# Stepwise substitutions in a minibinder against a MarR family regulator

The target is a MarR family transcriptional regulator from a Chloroflexota bacterium.

Target sequence: MSRIQMPDDFYDQTPDANILATEAVMNTIRTADMLFDQIGRLLRPLNVSAAGGLVLGLLRDHGPMSPSVLSDRLIVTRATVTGVLDSLERRGFVRRSANPADRRGQIAEITPAGRQVLQELRTLIHGNEKAWASVLTDAELRTYIGLLHRIQDAVAPE

Starting minibinder sequence: SDEELREKLEKLADKLFEKYSDEEVMKIHNALGEKISKELNELKKKHPDKDVAVYAYEQPPIKAKIKLFLIIFEKLIERYKEKKKKK

In silico complex, binder last:
């Protein structure tokens, strides 16, 4: 079951409920969940997690970084970053060394093999976006983006 | 795997409906939604200059909660439709 269709009277005992708004919200969340799962399936043969891809991207773009900077930028625990870095290093995508500014710490750096696998990941992700977006016209995509922006503006924190 | 996680969460949802009425499961669903929202807001407060919604979704406990949230709601709708058909 790939979509949520709500009966008109589903909230008969909930005053002020908006069935159409709930259906839209739940299908938005469902669609996001399906798209993330699809990306995960595309990345599985490369054996690099989504978090691993983000770490490689940050290291490529900004150069060597400590685990604490990575944890902060990715909004994940230090334990999660350490596990991701362990996996990437075992496969030769990242190299770790002593942090010159902090003797007790390390820095991580992307390797040439890491740069190559990052390029493969990005090619797969872009190809996947093209495939699913093809069910919509350009005009429909622009309308959809505009609707999403209006909702984001309305729910943004003050 | 994603298929294994989905199957486990479907079974968990079925156990809720075995234990609780549909009204009680709706309250559990709403409480789960509030818990997810609080966890996401705490992440945003800790990192106010970052909009990394994609990566926040990949947090395993949050991912599982979102999937369970969706599964429970879909089952509530299906059960409502089945009850309506039998009348």
């Amino acid at each position: 079951m790939s979509r949520i269709q709500m009966p008109d009277d589903f909230y008969d005992q909930t005053p002020d409920a908006n069935i159409l708004a709930t259906e839209a919200v739940m299908n938005t969340i469902r669609t996001a969940d399906m798209l993330f799962d699809q990306i995960g399936r595309l990345l599985r043969p490369l054996n690099v997690s989504a978090a691993g891809g983000l770490v490689l991207g940050l290291l490529r773009d900004h150069g060597p970084m400590s685990p604490s900077v990575l944890s902060d930028r990715l909004i994940v625990t230090r334990a999660t970053v350490t596990g991701v870095l362990d996996s990437l290093e075992r496969r030769g995508f990242v190299r770790r060394s002593a942090n010159p500014a902090d003797r007790r710490g390390q820095i991580a750096e992307i390797t040439p093999a890491g740069r190559q696998v990052l390029q493969e990941l990005r090619t797969l992700i872009h190809g996947n976006e093209k495939a699913w977006a093809s069910v919509l016209t350009d005009a429909e995509l622009r309308t959809y983006i505009g609707l999403l922006h209006r909702i984001q503006d309305a729910v943004a924190p003050e | 795997s994603d298929e294994e996680l989905r199957e486990k969460l479907e079974k968990l949802a079925d156990k809720l409906f075995e234990k609780y009425s549909d009204e009680e499961v709706m309250k559990i669903h709403n409480a789960l939604g509030e818990k997810i929202s609080k966890e996401l807001n705490e992440l945003k407060k800790k990192h106010p200059d970052k909009d990394v919604a994609v990566y926040a979704y990949e947090q395993p406990p949050i991912k599982a909660k979102i999937k369970l949230f969706l599964i429970i709601f879909e089952k509530l709708i299906e059960r409502y439709k089945e009850k309506k058909k039998k009348k």

All structures and binding changes described here are computational predictions, not experimental observations.

## 1. Y55H

Binder Y55, in helix 3, rests against target A51, L54, L74 and V76. With Y55H in place, the binder is predicted to match the starting design, which remains the parent.

Histidine keeps target L54 and L74 but no longer reaches A51 or V76, and binder K50 loses its packing against target D72, R73 and I75. The full bulk of tyrosine appears dispensable on this hydrophobic patch.

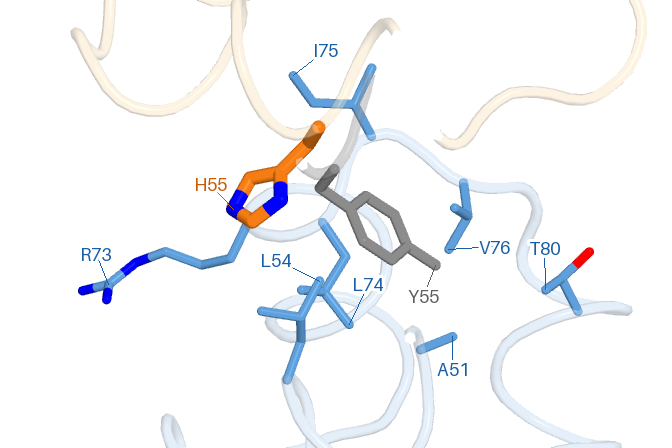
Y55H, with the old side chain in gray, the new one in orange, and target residues including A51, L54, L74 and V76 in blue. Here and below, any dashes link polar atoms that lie close in one sampled model; the text follows the consensus of the predictions, so the two can differ.

## 2. Y55F and L70K

Y55F removes the hydroxyl from the same tyrosine, while L70K replaces a helix 4 leucine that lies against target I29, R30 and D33. Due to these substitutions, the modelled interaction is severely undermined, and both are discarded.

No reliable bound structure emerges. Placing a positive lysine beside target R30 is a plausible cause, although this step cannot separate the two changes.

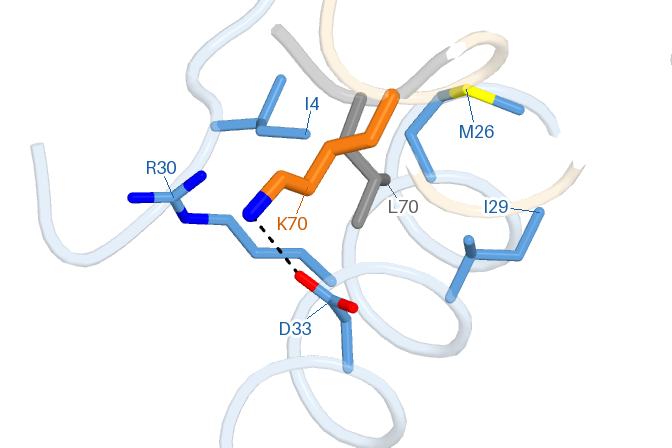
L70K with target I4, M26, I29, R30 and D33.

## 3. V54I and K67H

Binder V54, in helix 3, touches target F36, and binder K67, in helix 4, forms salt bridges with target D33 and D37. In silico, the V54I/K67H variant's affinity declines relative to the parent, which is retained.

The variant cannot be placed on the target with confidence. Histidine, shorter than lysine and mostly uncharged, would probably pair less well with the aspartates, but the larger isoleucine may also contribute.

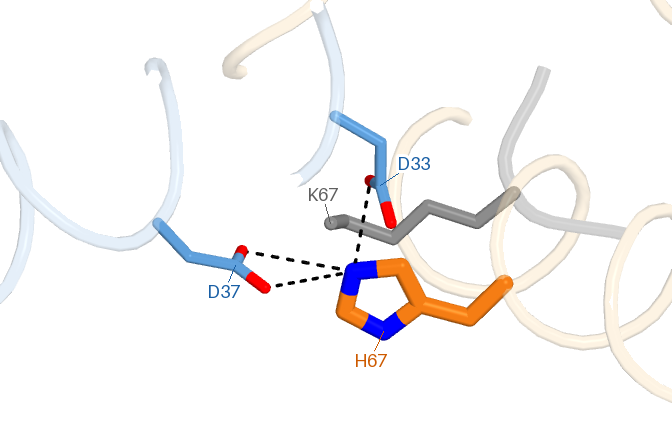
K67H with target D33 and D37.

## 4. E58M

Binder E58, in helix 3, sits against target A50. As a result of E58M, predicted affinity increases, and the variant becomes the parent.

Methionine retains target A50 and also reaches L54. Nearby, binder Y55 gains contact with target I75, while binder K50 stops packing against target D72 and I75. A flexible, nonpolar side chain likely suits this surface better than a carboxylate, which is costly to withdraw from water without a polar partner.

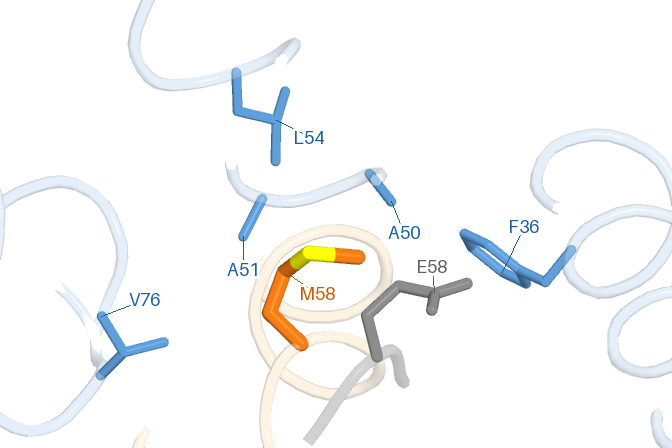
E58M with target F36, A50, A51, L54 and V76.

## 5. L70Q and E74Q

In helix 4, binder L70 contacts target I29, R30 and D33, and binder E74 forms a salt bridge with that same arginine. With L70Q and E74Q in place, the binder is predicted to underperform the parent, so neither is kept.

Q70 still meets target I29 and R30 but loses D33, and Q74 only grazes target S2, R3, I4 and R30. The decline may reflect the missing charge pair, the loss of leucine's hydrophobic surface, or both.

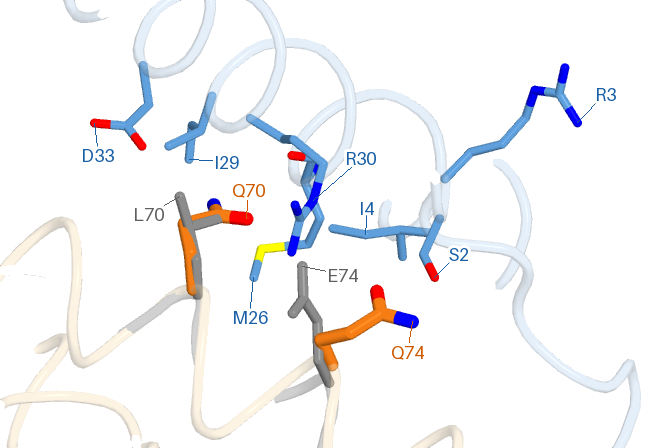
L70Q and E74Q with target residues including I4, I29, R30 and D33.

## 6. H47N and Y57F

Binder H47, in the loop after helix 2, touches target I75. Binder Y57, in helix 3, lies against target D33 and F36 and hydrogen-bonds to the aspartate. Due to H47N and Y57F, the modelled interaction is reinforced, and both are carried forward.

N47 hydrogen-bonds to the backbone and side chain of target R73. F57 gives up its predecessor's hydrogen bond but packs against target A32, D33 and F36. Binder K46 gains a salt bridge to target D72 and contact with I75, which binder Y55 and Q59 release. Either the new polar network or the added nonpolar contact could account for the gain.

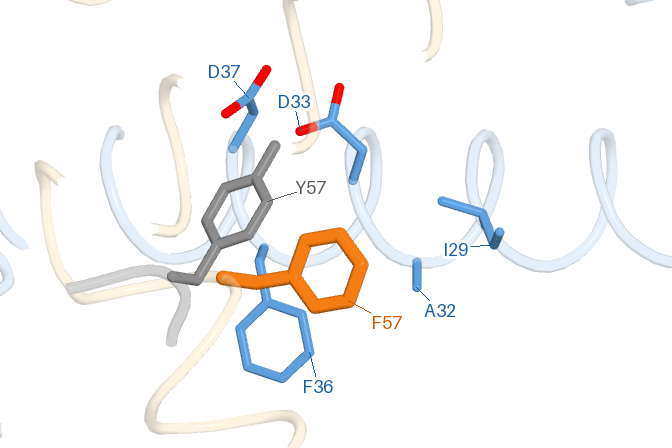
Y57F with target I29, A32, D33, F36 and D37.

## 7. K50R

Binder loop residue K50 now forms a salt bridge with target D61 and touches H62. In silico, the K50R variant's affinity is on par with that of the parent, and lysine stays.

Arginine preserves the bridge and contacts target L58, but also approaches the positive target R60. Binder Q59 loses its packing against target L74. Either basic side chain seems adequate for pairing with the aspartate.

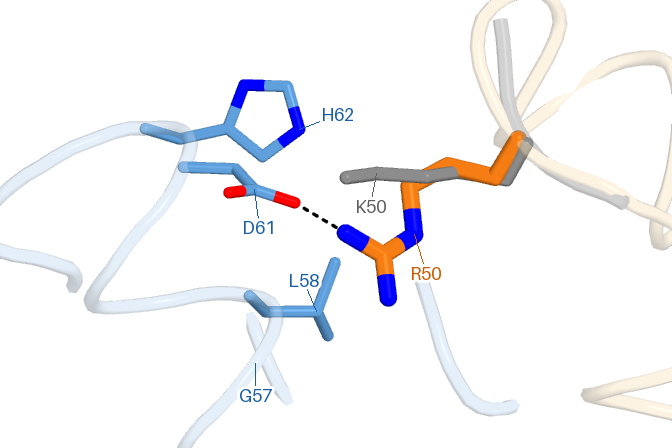
K50R with target G57, L58, D61 and H62.

## 8. K67R and L70Q

Binder K67 pairs with target D33 and D37, and binder L70, a turn further along helix 4, covers target I29, R30 and D33. As a result of K67R and L70Q, predicted affinity decreases sharply, and the parent is unchanged.

There is no dependable pose from which to read contacts. Every variant so far that puts a polar residue at binder position 70 fares worse, suggesting a need for nonpolar packing, though each carries a second substitution.

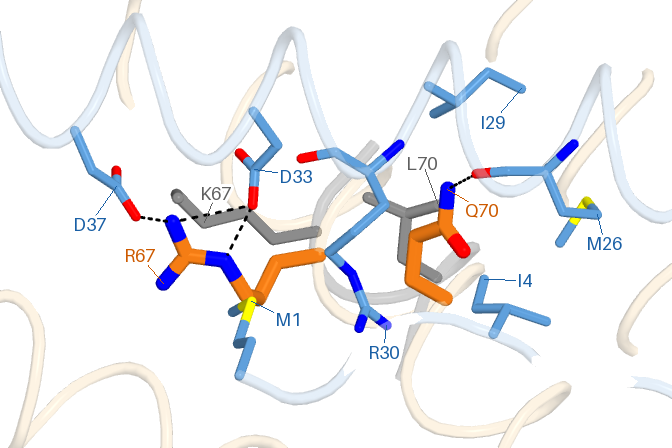
L70Q and K67R with target residues including I29, R30, D33 and D37.

## 9. F73M

Binder F73, in helix 4, sits among target I4, M6, F10, T22 and M26. With F73M in place, the binder is expected to match the parent, and the substitution is not adopted.

Methionine keeps target M6, F10 and M26 but loses I4 and T22. Binder I77 gains contact with target M6, while binder Q59 ceases to pack against target L74. The site around position 73 apparently accepts hydrophobic bulk without an aromatic ring.

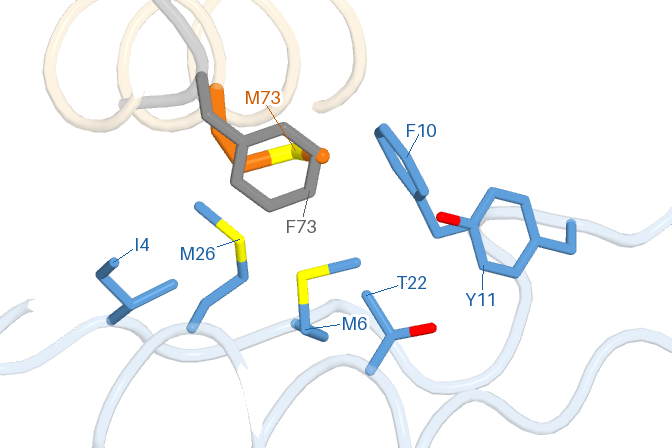
F73M with target I4, M6, F10, Y11, T22 and M26.

## 10. A53F

Binder A53, in helix 3, makes only glancing contact with target F36. The modelled interaction is undisturbed by A53F, and the parent keeps alanine.

Despite its size, phenylalanine also just brushes target F36. Binder Q59 exchanges packing against target L74 for a hydrogen bond to the I75 backbone. The added ring probably lies largely outside the interface, where it has little to offer.

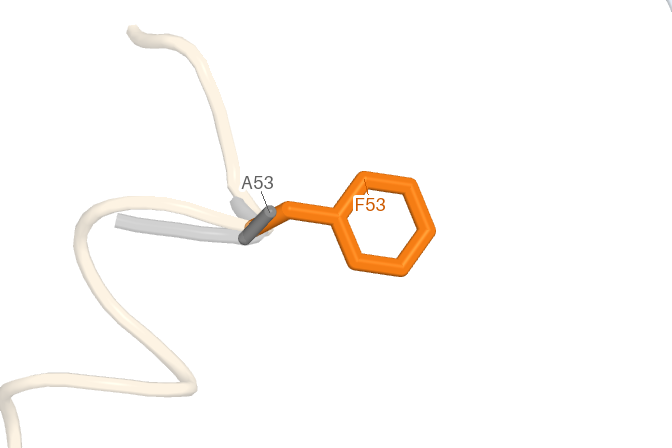
A53F, with no target residue near enough to be drawn.

## 11. Q59N and Y80H

Binder loop residue Q59 touches target L74 and hydrogen-bonds to its backbone. Binder Y80, in helix 4, contacts target P7, D9 and F10, bonding to both the backbone and side chain of D9. In silico, the Q59N/Y80H variant's affinity improves over the parent, which it replaces.

N59 keeps only the backbone hydrogen bond, while H80 keeps the packing and the bond to the target D9 side chain. Elsewhere, binder D2 gains a salt bridge with target R41, and binder A53 settles against target F36. The smaller residues may allow better seating, but their own contacts do not explain the gain, and neither can be credited alone.

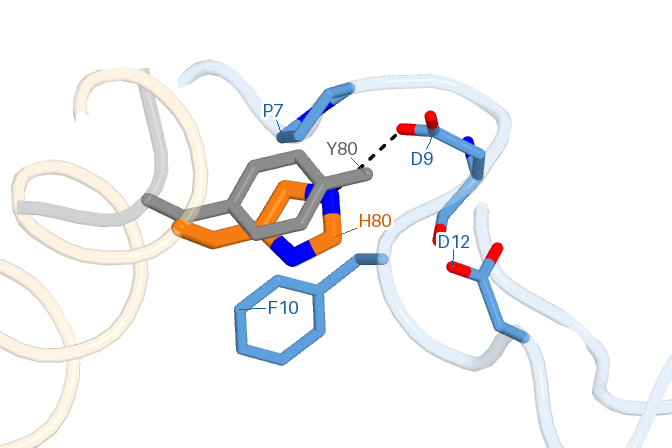
Y80H with target P7, D9, F10 and D12.

## 12. D49N and N59P

In the loops flanking helix 3, binder D49 hydrogen-bonds to target H62, and binder N59 to the backbone of target L74. As a result of D49N and N59P, computed affinity decreases steeply, and both are dropped.

The binder shifts on the target. N49 now touches target I75, P59 has no stable partner, and binder L43 leaves target L74 and I75. Helix 3 makes new contacts with target F36, A50 and A51. Loss of the loop hydrogen bonds, or proline's restriction of the backbone, may drive the rearrangement.

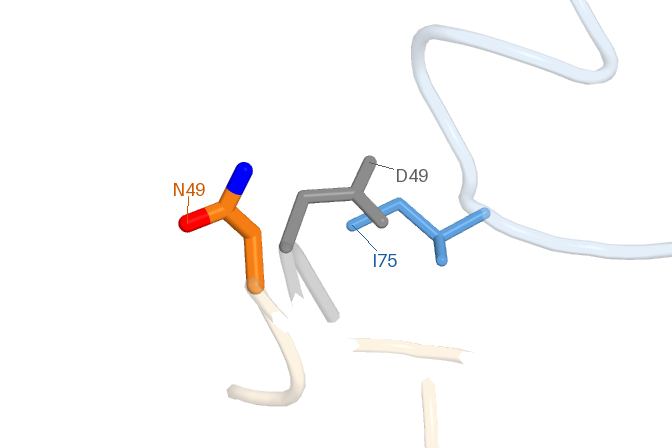
D49N with target I75, the old binder being superimposed on the new pose.

## 13. Y55M

In the current parent, binder Y55 projects from helix 3 onto target L54, L58 and L74. With Y55M in place, the binder is predicted to outperform the parent, and the substitution is carried forward.

M55 only skims target L54, R73 and L74. Binder K63, however, gains a salt bridge and a backbone hydrogen bond with target D33, along with packing against F36. Binder A53 and P61 lose contact with target F36 and V76, respectively. The benefit may therefore be indirect, with the flexible methionine letting helix 4 engage more closely.

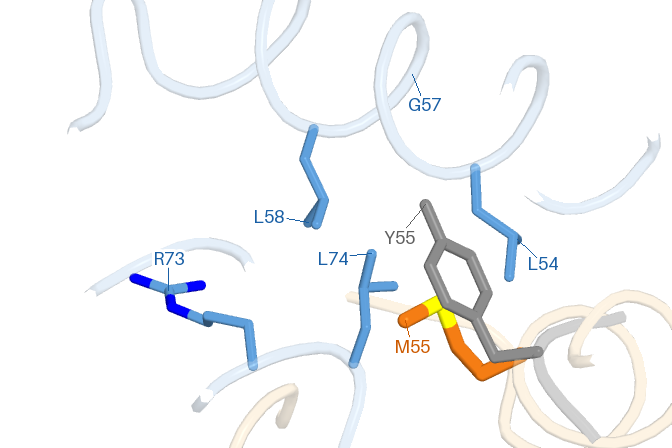
Y55M with target L54, G57, L58, R73 and L74.

## 14. D2H and K84G

Binder D2, in helix 1, pairs with target R41 but lies near the like-charged D37. Binder K84, late in helix 4, forms a salt bridge with target D9. D2H and K84G leave the modelled interaction undisturbed, and neither is adopted.

H2 rests against target D37, and G84 makes no persistent contact. These peripheral salt bridges may contribute little, or relief of the repulsion may offset their loss.

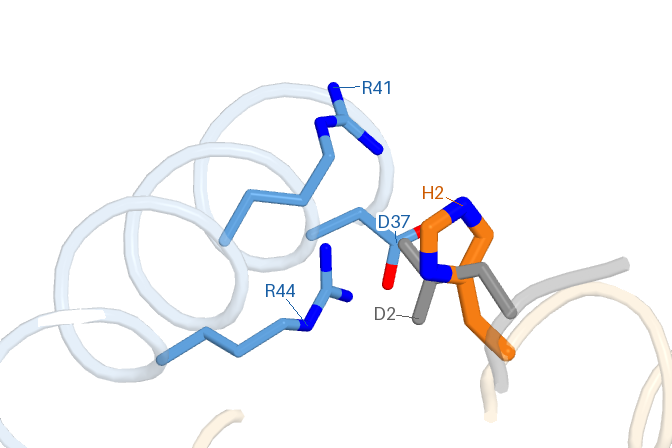
D2H with target D37, R41 and R44.

## 15. L43W

Binder L43, in helix 2, contacts target L74 and I75. In silico, the L43W variant's affinity declines relative to the parent, so leucine is retained.

Tryptophan keeps both partners and adds target L54, and binder M55 and P61 also gain packing. However, binder N47 no longer packs against target R73, and binder K50 loses its salt bridge to target D61 while moving clear of R60. The bulky ring seems to displace the adjacent binder loop, at a cost that the extra hydrophobic contact does not repay.

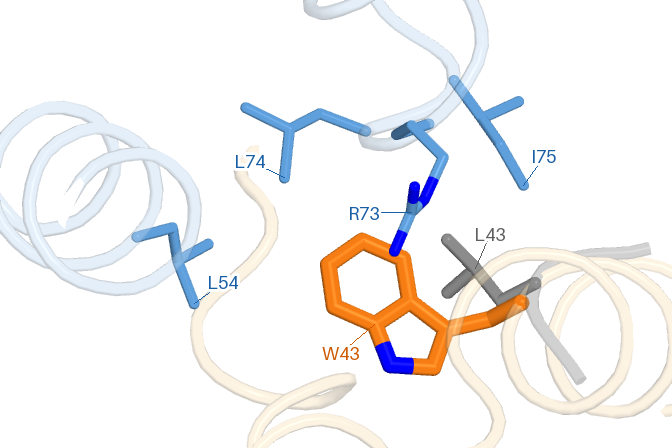
L43W with target L54, R73, L74 and I75.

## 16. L70K

Binder L70, the helix 4 residue facing target I29, R30 and D33, is here substituted alone. As a result of L70K, predicted affinity decreases greatly, and the variant is discarded.

Lysine loses target I29 and D33 and lies against the similarly charged R30. Binder K63 also loses its hold on target D33 and F36. Lost hydrophobic packing combined with charge repulsion is the likely cause, and could be enough to explain step 2 as well.

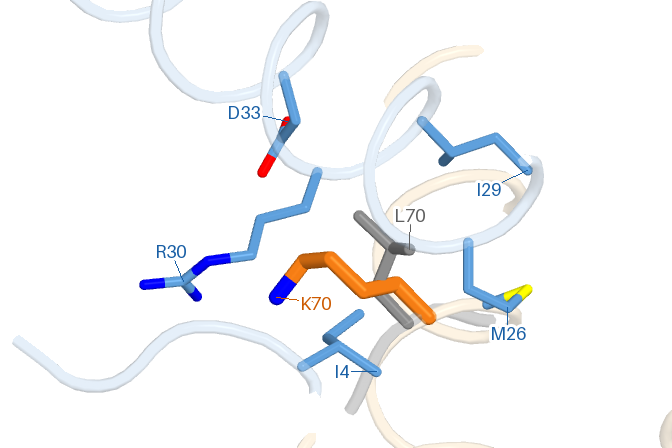
L70K with target I4, M26, I29, R30 and D33.

## 17. E42K

Binder E42, in helix 2, touches target I75. With E42K in place, the binder is predicted to match the parent, which is kept.

Lysine makes the same contact. Since reversing the charge has little effect, the packing probably relies on the aliphatic stem that both side chains share.

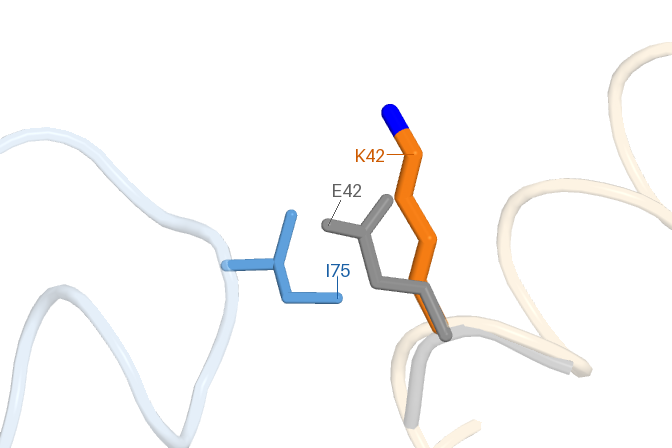
E42K with target I75.

## Final design and target preferences

The best design is the step 13 variant, carrying H47N, Y55M, Y57F, E58M, Q59N and Y80H. It is predicted to bind far better than the starting design, and its interface is modelled with confidence.

Final sequence: SDEELREKLEKLADKLFEKYSDEEVMKIHNALGEKISKELNELKKKNPDKDVAVMAFMNPPIKAKIKLFLIIFEKLIERHKEKKKKK

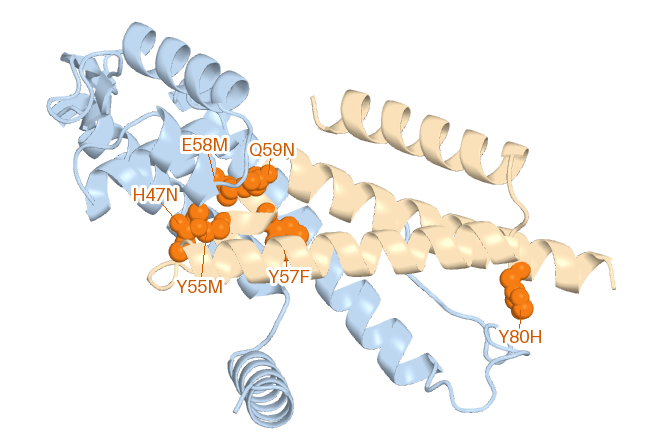
The final complex, with the target in pale blue, the binder in pale orange, and side chains that differ from the start as orange spheres.

The predictions favor a hydrophobic face on binder helix 4, with leucine at position 70 against target I29 and R30, and phenylalanine or methionine at 73 against target M6, F10 and M26. Complementary charges border this face: binder K63 and K67 meet target D33 and D37, and binder E74 meets target R30, although none of these is tested alone.

On binder helix 3, they favor methionine at 55 and 58, near target L54. Binder F57 against target A32 and F36, H80 beside target D9, and N47 and N59 along the backbone of target R73 and L74 are supported only as members of paired substitutions. Binder positions 2, 42, 50, 53 and 84 tolerate the changes tried without benefiting from them.

The predictions argue most clearly against lysine at binder position 70, and also against tryptophan at 43, despite its added packing. Paired substitutions further suggest avoiding glutamine at 70, removal of the charges at 67 and 74, and changes that break the loop hydrogen bonds at 49 and 59.